Q: The target is 2-oxo-4-hydroxy-4-carboxy-5-ureidoimidazoline decarboxylase from an unclassified Rhodococcus: MRVAEFDALGALDAEPVLLRVCESGGWAAGVVAGRPYGTLTDLLDAADAALDALPDSEFDAALAGHPRIGERTERAQSRLEQAGVDESDTATLAELAALGAEYERRHGMVYLVYASGRSGTDLLDLLRDRVGNDTATERRTAREELATINRNRLRQMFAPDGRVATHEGDAP

The starting binder is a nanobody: QVQLVESGGGLVQVGGSLRLSCVVSGSFSRILLMGWYRQAPGKRREMVADILSNGKTFYAGSVKGRFTISRDNAKKTSYLQMNNVKPEDTGVYYCRLLSPEEYWGQGTQVTVSS

A model of the two together, with the target as the first chain:
Amino acid sequence: MRVAEFDALGALDAEPVLLRVCESGGWAAGVVAGRPYGTLTDLLDAADAALDALPDSEFDAALAGHPRIGERTERAQSRLEQAGVDESDTATLAELAALGAEYERRHGMVYLVYASGRSGTDLLDLLRDRVGNDTATERRTAREELATINRNRLRQMFAPDGRVATHEGDAP
Amino acid sequence: QVQLVESGGGLVQVGGSLRLSCVVSGSFSRILLMGWYRQAPGKRREMVADILSNGKTFYAGSVKGRFTISRDNAKKTSYLQMNNVKPEDTGVYYCRLLSPEEYWGQGTQVTVSS
Repeated sequence: MRVAEFDALGALDAEPVLLRVCESGGWAAGVVAGRPYGTLTDLLDAADAALDALPDSEFDAALAGHPRIGERTERAQSRLEQAGVDESDTATLAELAALGAEYERRHGMVYLVYASGRSGTDLLDLLRDRVGNDTATERRTAREELATINRNRLRQMFAPDGRVATHEGDAP
Repeated sequence: QVQLVESGGGLVQVGGSLRLSCVVSGSFSRILLMGWYRQAPGKRREMVADILSNGKTFYAGSVKGRFTISRDNAKKTSYLQMNNVKPEDTGVYYCRLLSPEEYWGQGTQVTVSS
């Protein structure tokens, strides 16, 4: 989809487009309300601003819907983002699951991390670095990670002539 | 059966030092994390220190700079070195193992006297 096409949509048609990126009504509505953008750069900046303005309760709701590392998902975006995770490395996946559950117990939220371009071992090393941080630090980090995830998903969705992930022809 | 046995607790003067040990026995898969928790009278059990399988350590803010966690993998032992102890450090100290199953020790009493 082009940014100009998105700008031209009615609000009822535009909001579902953004909900595919992030399951937050407040975020999606905030981005829709800022149209027209004209450029992808302006759209990305507005998406970041809308996320920064999101109340903690809505951020928590959006975060709770994210799949855990190695968890099966019907979302093409989540599958592409985890392409570097080797599903046959059962030892690394078991450790990610166990330490991820510990992270959730300590911080009251899922371990959120931008997985694209990273191996399961890389994600585990990052989890080891983060599990013992204070929760205020982890809430800031999770907001930064979600912003990175959303920005990358928007770049994929609004690429002018780039590769576009679909159910058919999806490729690493 | 996996068992965790704490030792080294007791009475210590304010500003003094104490070293706790936790010996793990039995058959378990792997050490993901070893930790020390404490519970003061009338309070919830709280994390004091963790050591991860890669050697990374974490500390509660109230003990950072005064306590040091370490491990000896050959002896299956975790240590908590407690320096410059304060009255607030009084409580029962519990060893914890994540492997991926969770195991707890029975606890050892630490009492800081003025």

How does it sit, numbering each chain sequentially?

A: It lies against a charged, mostly helical patch. In CDR1, Arg30 forms a salt bridge with target Glu95, and Leu32 rests against that glutamate. In CDR2, Asp50 pairs with target Arg106, Ser53 hydrogen-bonds to target Glu95 and Arg128, and Lys56 pairs with target Asp129. Framework Tyr37 hydrogen-bonds to target Arg105, and Arg96 in CDR3 pairs with target Glu102. All structures and outcomes here are computed predictions, plausible but unconfirmed by measurement.

Q: What do the binder edits p.Leu32Arg and p.Arg96Met do?

A: Predicted affinity decreases sharply. The mutant cannot be placed reliably, so its contacts are unknown. Methionine lacks the charge that pairs with target Glu102, but either edit could be responsible.

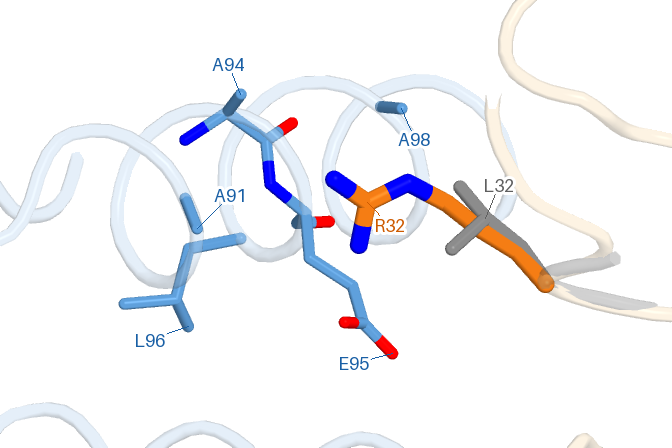
Binder edit p.Leu32Arg is overlaid on the earlier pose near target Ala94, Glu95 and Ala98, with the old side chain gray, the new orange and target residues blue. These views use one predicted model apiece and draw its polar contacts as dashes; only those that persist from model to model count as bonds in the text.

Q: What about p.Leu32Arg with p.Asn54Glu and p.Lys56Ser?

A: Again there is a large decrease in predicted affinity, with no dependable pose. Serine cannot keep the salt bridge to target Asp129, and the other edits may disturb packing against target Glu95 and Arg128.

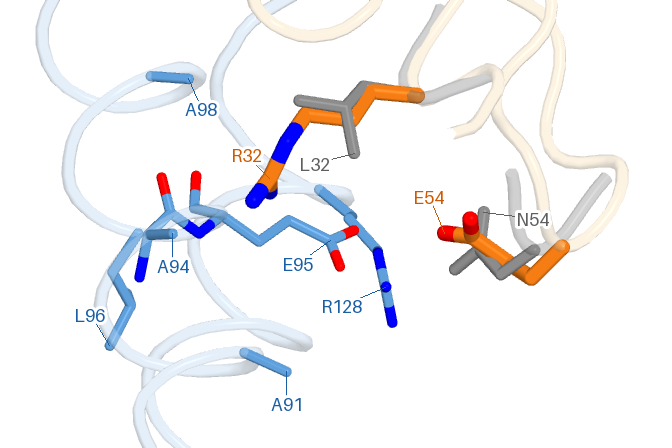
Edits p.Leu32Arg and p.Asn54Glu are overlaid on the earlier pose near target Glu95 and Arg128.

Q: And p.Leu32Phe, p.Leu33Phe and p.Phe58Asp?

A: Predicted affinity decreases steeply, and the placement is uncertain. Aspartate puts negative charge where the binder's ring lay against target Asp129 and Gly132, so repulsion may contribute.

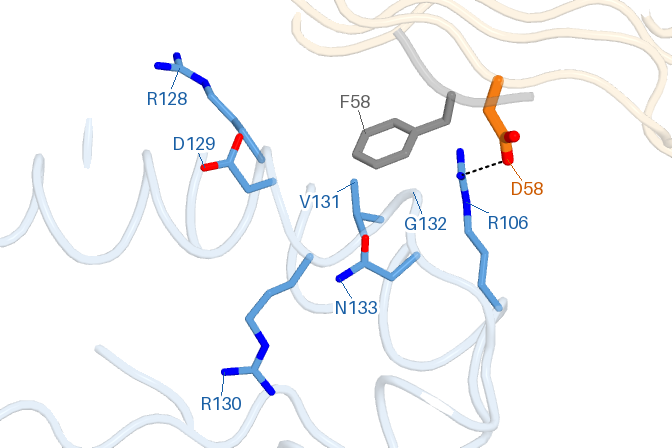
Edit p.Phe58Asp appears near target Asp129 and Gly132.

Q: How do p.Arg30Lys, p.Lys56Tyr and p.Arg96Ile fare?

A: They greatly decrease predicted affinity. No clear pose emerges, perhaps because target Asp129 and Glu102 both lose their positive partners.

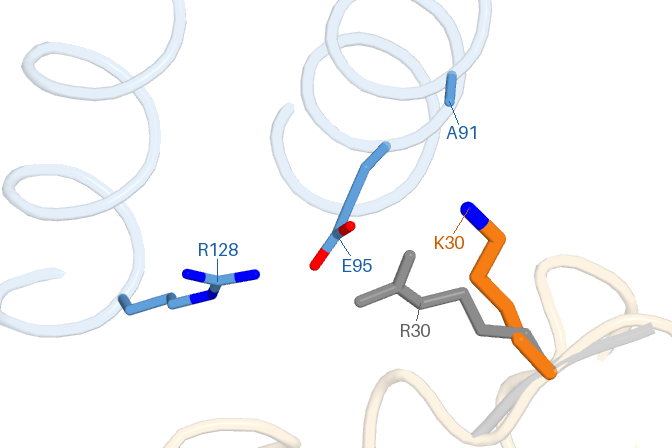
Edit p.Arg30Lys is overlaid on the earlier pose near target Glu95 and Arg128.

Q: What of p.Arg30His, p.Leu32His and p.Phe58Asn?

A: This mutant's predicted affinity decreases markedly, and its position is unresolved. Mostly neutral histidines may poorly replace the salt bridge and packing at target Glu95, while asparagine offers less surface than phenylalanine.

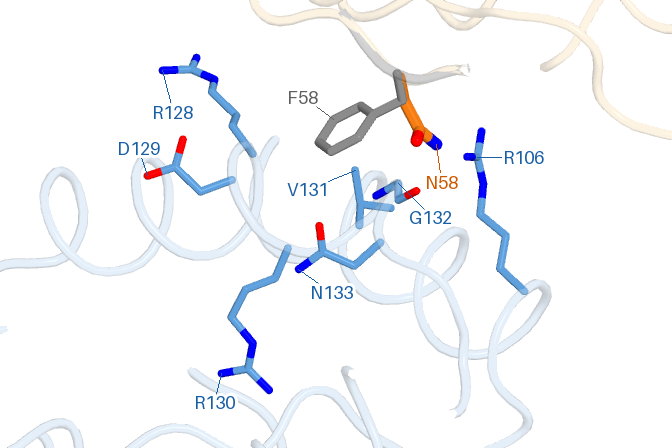
Edit p.Phe58Asn is overlaid on the earlier pose near target Asp129 and Gly132.

Q: And p.Ser53Asp with p.Pro100Val?

A: Predicted affinity increases, making this the running best. Binder Asp53 trades serine's hydrogen bonds for packing and a salt bridge with target Arg128, a natural partner for an acid. Binder position 100 shifts from target Ala98 to Ala94, and binder Leu98 now meets target Glu102. Either edit could supply the gain.

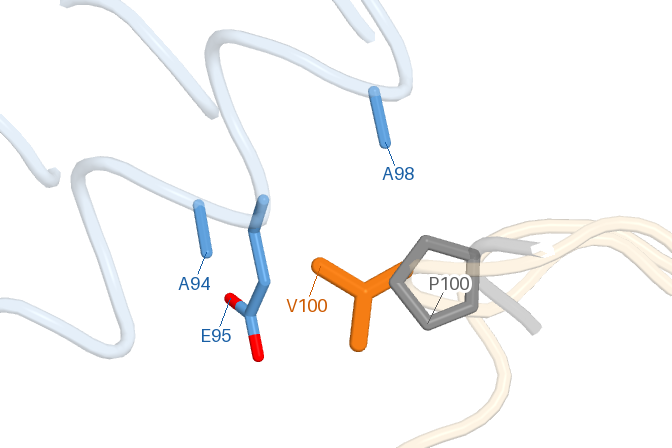
Edit p.Pro100Val appears near target Ala94, Glu95 and Ala98.

Q: What does adding p.Ser29Gly and p.Phe58Leu do?

A: Predicted affinity is essentially unchanged, so neither is kept. Binder position 29 has no lasting contact either way. Leu58 only grazes target Arg106 and Gly132, while binder Lys56 shifts from target Asp129 to Gly132. The ring seems dispensable.

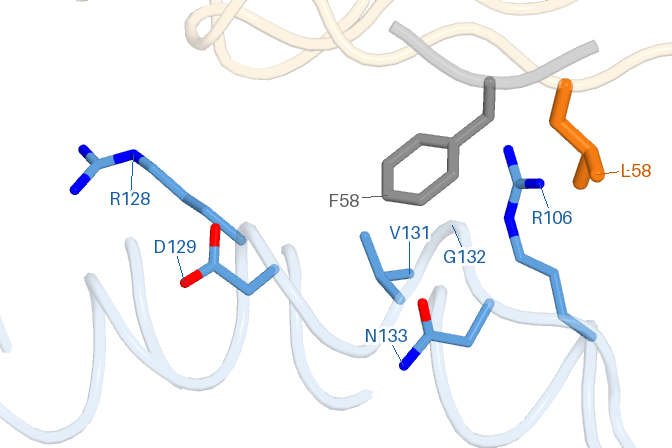
Edit p.Phe58Leu appears near target Arg106 and Gly132.

Q: How about p.Leu32Arg with p.Lys56Tyr?

A: A large decrease in predicted affinity follows, without a trustworthy pose. The replaced side chains lay against target Glu95 and Asp129. Arginine might seem suited to the glutamate, but a nearby opposite charge does not guarantee a fit.

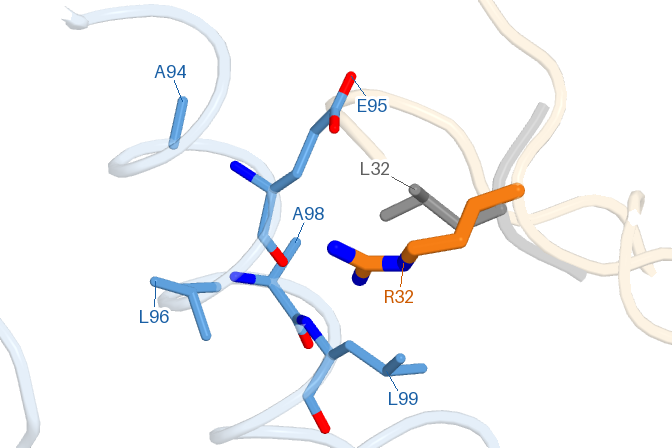
Edit p.Leu32Arg is overlaid on the earlier pose near target Glu95 and Leu99.

Q: And p.Arg30Tyr with p.Phe58Leu?

A: Predicted affinity decreases greatly. Binder Tyr30 rests on target Glu95, and Leu58 still meets target Gly132. However, binder Asp53 now sits near the like-charged Glu95, and Val100 loses target Ala94. Since Leu58 was tolerated earlier, suspicion falls on losing Arg30, which may offset those acids despite lying near target Arg128.

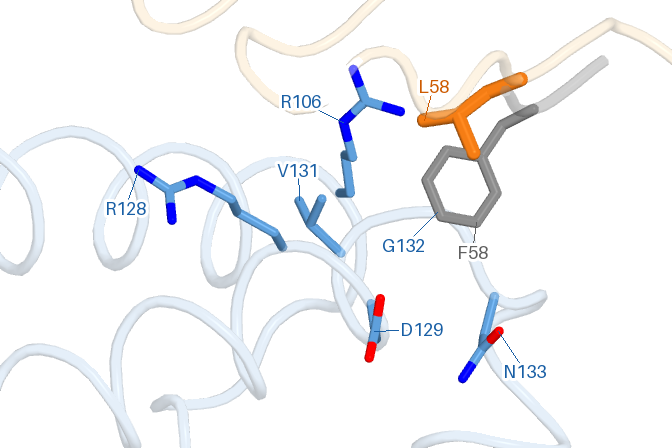
Edit p.Phe58Leu appears near target Asp129 and Gly132.

Q: What happens with p.Leu32Asn, p.Leu33Trp and p.Phe58His?

A: Predicted affinity decreases heavily, leaving no reliable contacts to explain it. More polar residues replace those against target Glu95 and Gly132, and tryptophan may be too bulky where leucine brushed target Arg106.

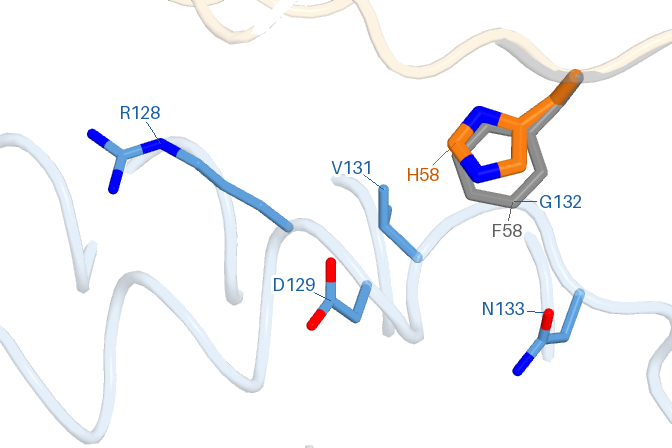
Edit p.Phe58His is overlaid on the earlier pose near target Gly132 and Asn133.

Q: What about p.Phe28Ile, p.Leu33Ile and p.Phe58Leu?

A: Together they increase predicted affinity, and all join the running best. Binder Ile33 settles against target Leu99, whereas leucine only skimmed target Arg106. Position 28 still has no steady contact, and Leu58 retains target Gly132. Binder Leu52 and Lys56 stop packing against target Val131 and Asp129, respectively. The new hydrophobic contact is a plausible, though not isolated, cause.

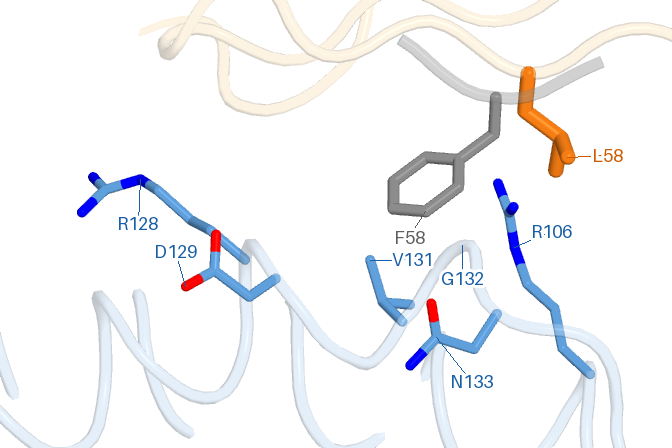
Edit p.Phe58Leu appears near target Val131 and Gly132.

Q: And p.Arg30Gly, p.Lys56Asn and p.Leu58Phe?

A: Predicted affinity decreases. Glycine gives up most of arginine's packing against target Glu95. Binder Asn56 hydrogen-bonds to target Asp129, whereas the longer lysine reached both that residue's backbone and target Asn133. Phe58 keeps target Gly132, so the shortened side chains are the likelier causes.

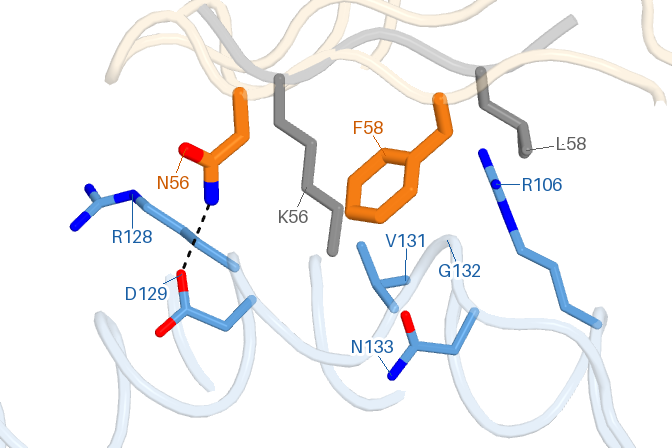
Edits p.Leu58Phe and p.Lys56Asn appear near target Asp129, Gly132 and Asn133.

Q: How do p.Leu32Phe, p.Asp53Ser and p.Val100Pro fare?

A: They bring a steep decrease in predicted affinity. Binder Phe32 spreads across target Ala94, Glu95 and Ala98, and Lys56 regains its salt bridge to target Asp129. But Ser53 offers only hydrogen bonds in place of the bridge to target Arg128, Pro100 loses target Ala94, and Arg30 stops resting on target Glu95. These losses apparently outweigh the gains.

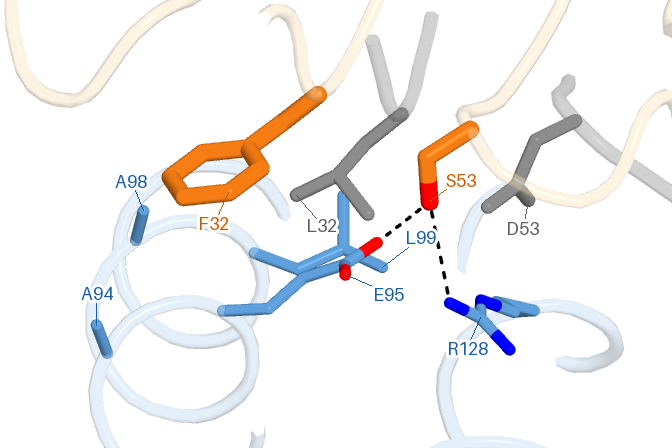
Edits p.Leu32Phe and p.Asp53Ser appear near target Glu95, Ala98 and Arg128.

Q: What of p.Asp53Tyr with p.Lys56Asn?

A: Predicted affinity decreases sharply. Neither new side chain holds a steady contact. Binder Leu52 and Asn54 also leave target Arg128, and Arg30 leaves target Glu95, though Leu52 gains target Val131. CDR2 seems to lose its grip around the arginine.

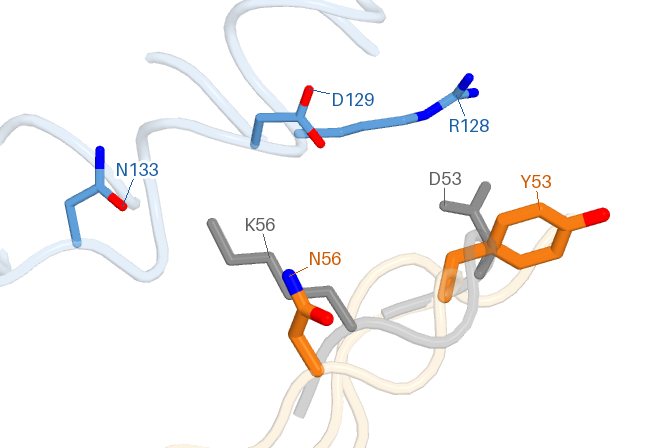
Edits p.Lys56Asn and p.Asp53Tyr appear near target Arg128, Asp129 and Asn133.

Q: And p.Arg30Gly, p.Leu32Phe and p.Ser99Phe?

A: The mutant shows a large decrease in predicted affinity and has no settled pose. Both binder side chains resting on target Glu95 change, and a ring may crowd the spot where serine grazed target Ala98.

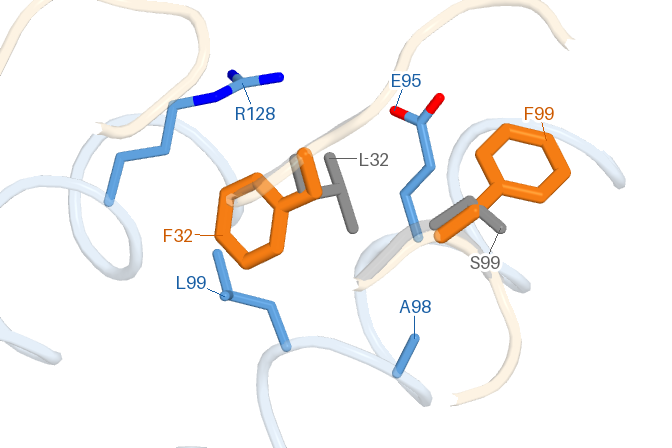
Edits p.Leu32Phe and p.Ser99Phe are overlaid on the earlier pose near target Glu95 and Ala98.

Q: What do p.Asp53Glu, p.Leu58Glu and p.Arg96Phe do?

A: They decrease predicted affinity greatly, with no convincing placement. Phenylalanine cannot form the salt bridge to target Glu102, and binder Glu58 brings charge to a packing site at target Gly132. Whether the longer acid alone would suit target Arg128 remains unknown.

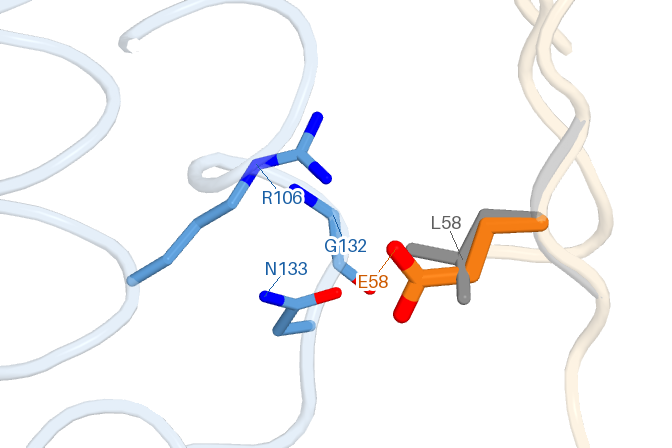
Edit p.Leu58Glu is overlaid on the earlier pose near target Arg106 and Gly132.

Q: How about p.Arg30Asn, p.Leu52Arg and p.Leu58Ile?

A: Predicted affinity decreases steeply, and the binder sits differently. Its Asn30 hydrogen-bonds to target Arg155, Arg52 engages target Glu145 and Thr148, and Ile58 brushes that glutamate. Placing arginine where leucine lay against target Arg128 may make the original pose repulsive.

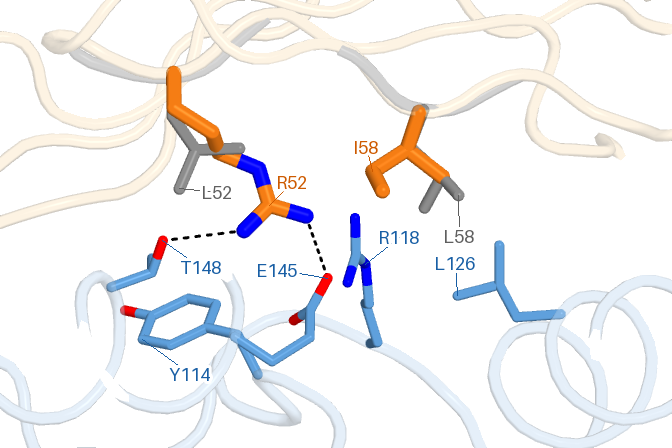
Edits p.Leu52Arg and p.Leu58Ile appear near target Glu145 and Thr148, with the old binder overlaid on the new pose.

Q: And p.Ile33Leu with p.Val100Pro?

A: Predicted affinity decreases. Binder Leu33 loses target Leu99 and only skims target Glu102 and Arg106, while Pro100 meets target Ala94 and Glu95. Binder Leu52 picks up target Leu99 and Val131, but binder Leu98 leaves target Glu102, which now lies near the binder's like-charged Asp50. This suggests that Ile33 and Val100 together seat the binder better.

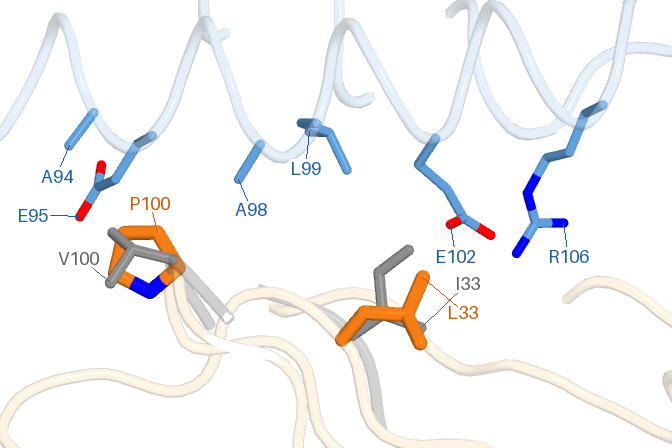
Edits p.Val100Pro and p.Ile33Leu appear near target Ala94, Leu99 and Glu102.

Q: Which design is best overall?

A: The one carrying p.Phe28Ile, p.Leu33Ile, p.Ser53Asp, p.Phe58Leu and p.Pro100Val: QVQLVESGGGLVQVGGSLRLSCVVSGSISRILIMGWYRQAPGKRREMVADILDNGKTLYAGSVKGRFTISRDNAKKTSYLQMNNVKPEDTGVYYCRLLSVEEYWGQGTQVTVSS

Its predicted affinity is far above the starting design's, with moderate confidence in the modelled interface.

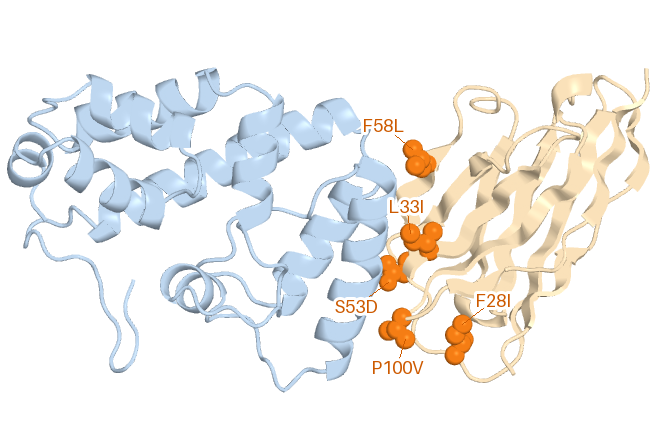
The whole final complex shows the target in pale blue and the binder in pale orange, with side chains that differ from the start as orange spheres.

Q: What does this target want from a binder?

A: The predictions favor matched charges: binder Asp53 at target Arg128, Asp50 at target Arg106 and Arg96 at target Glu102. Hydrogen bonds come from binder Tyr37 to target Arg105 and from the long Lys56 to target Asp129 and Asn133, though no mutant tests Tyr37 or Asp50.

They also favor aliphatic packing: binder Ile33 and Leu98 at target Leu99, Val100 at target Ala94, Leu52 at target Arg128, and Leu32, alongside Arg30, at target Glu95. Binder position 58 accepts leucine or phenylalanine.

They disfavor replacing the binder's Arg30, Leu32, Asp53, Lys56 or Arg96, putting aromatic bulk at 33, positive charge at 52 or a polar residue at 58. Because every mutant combines edits, each of these preferences is an inference.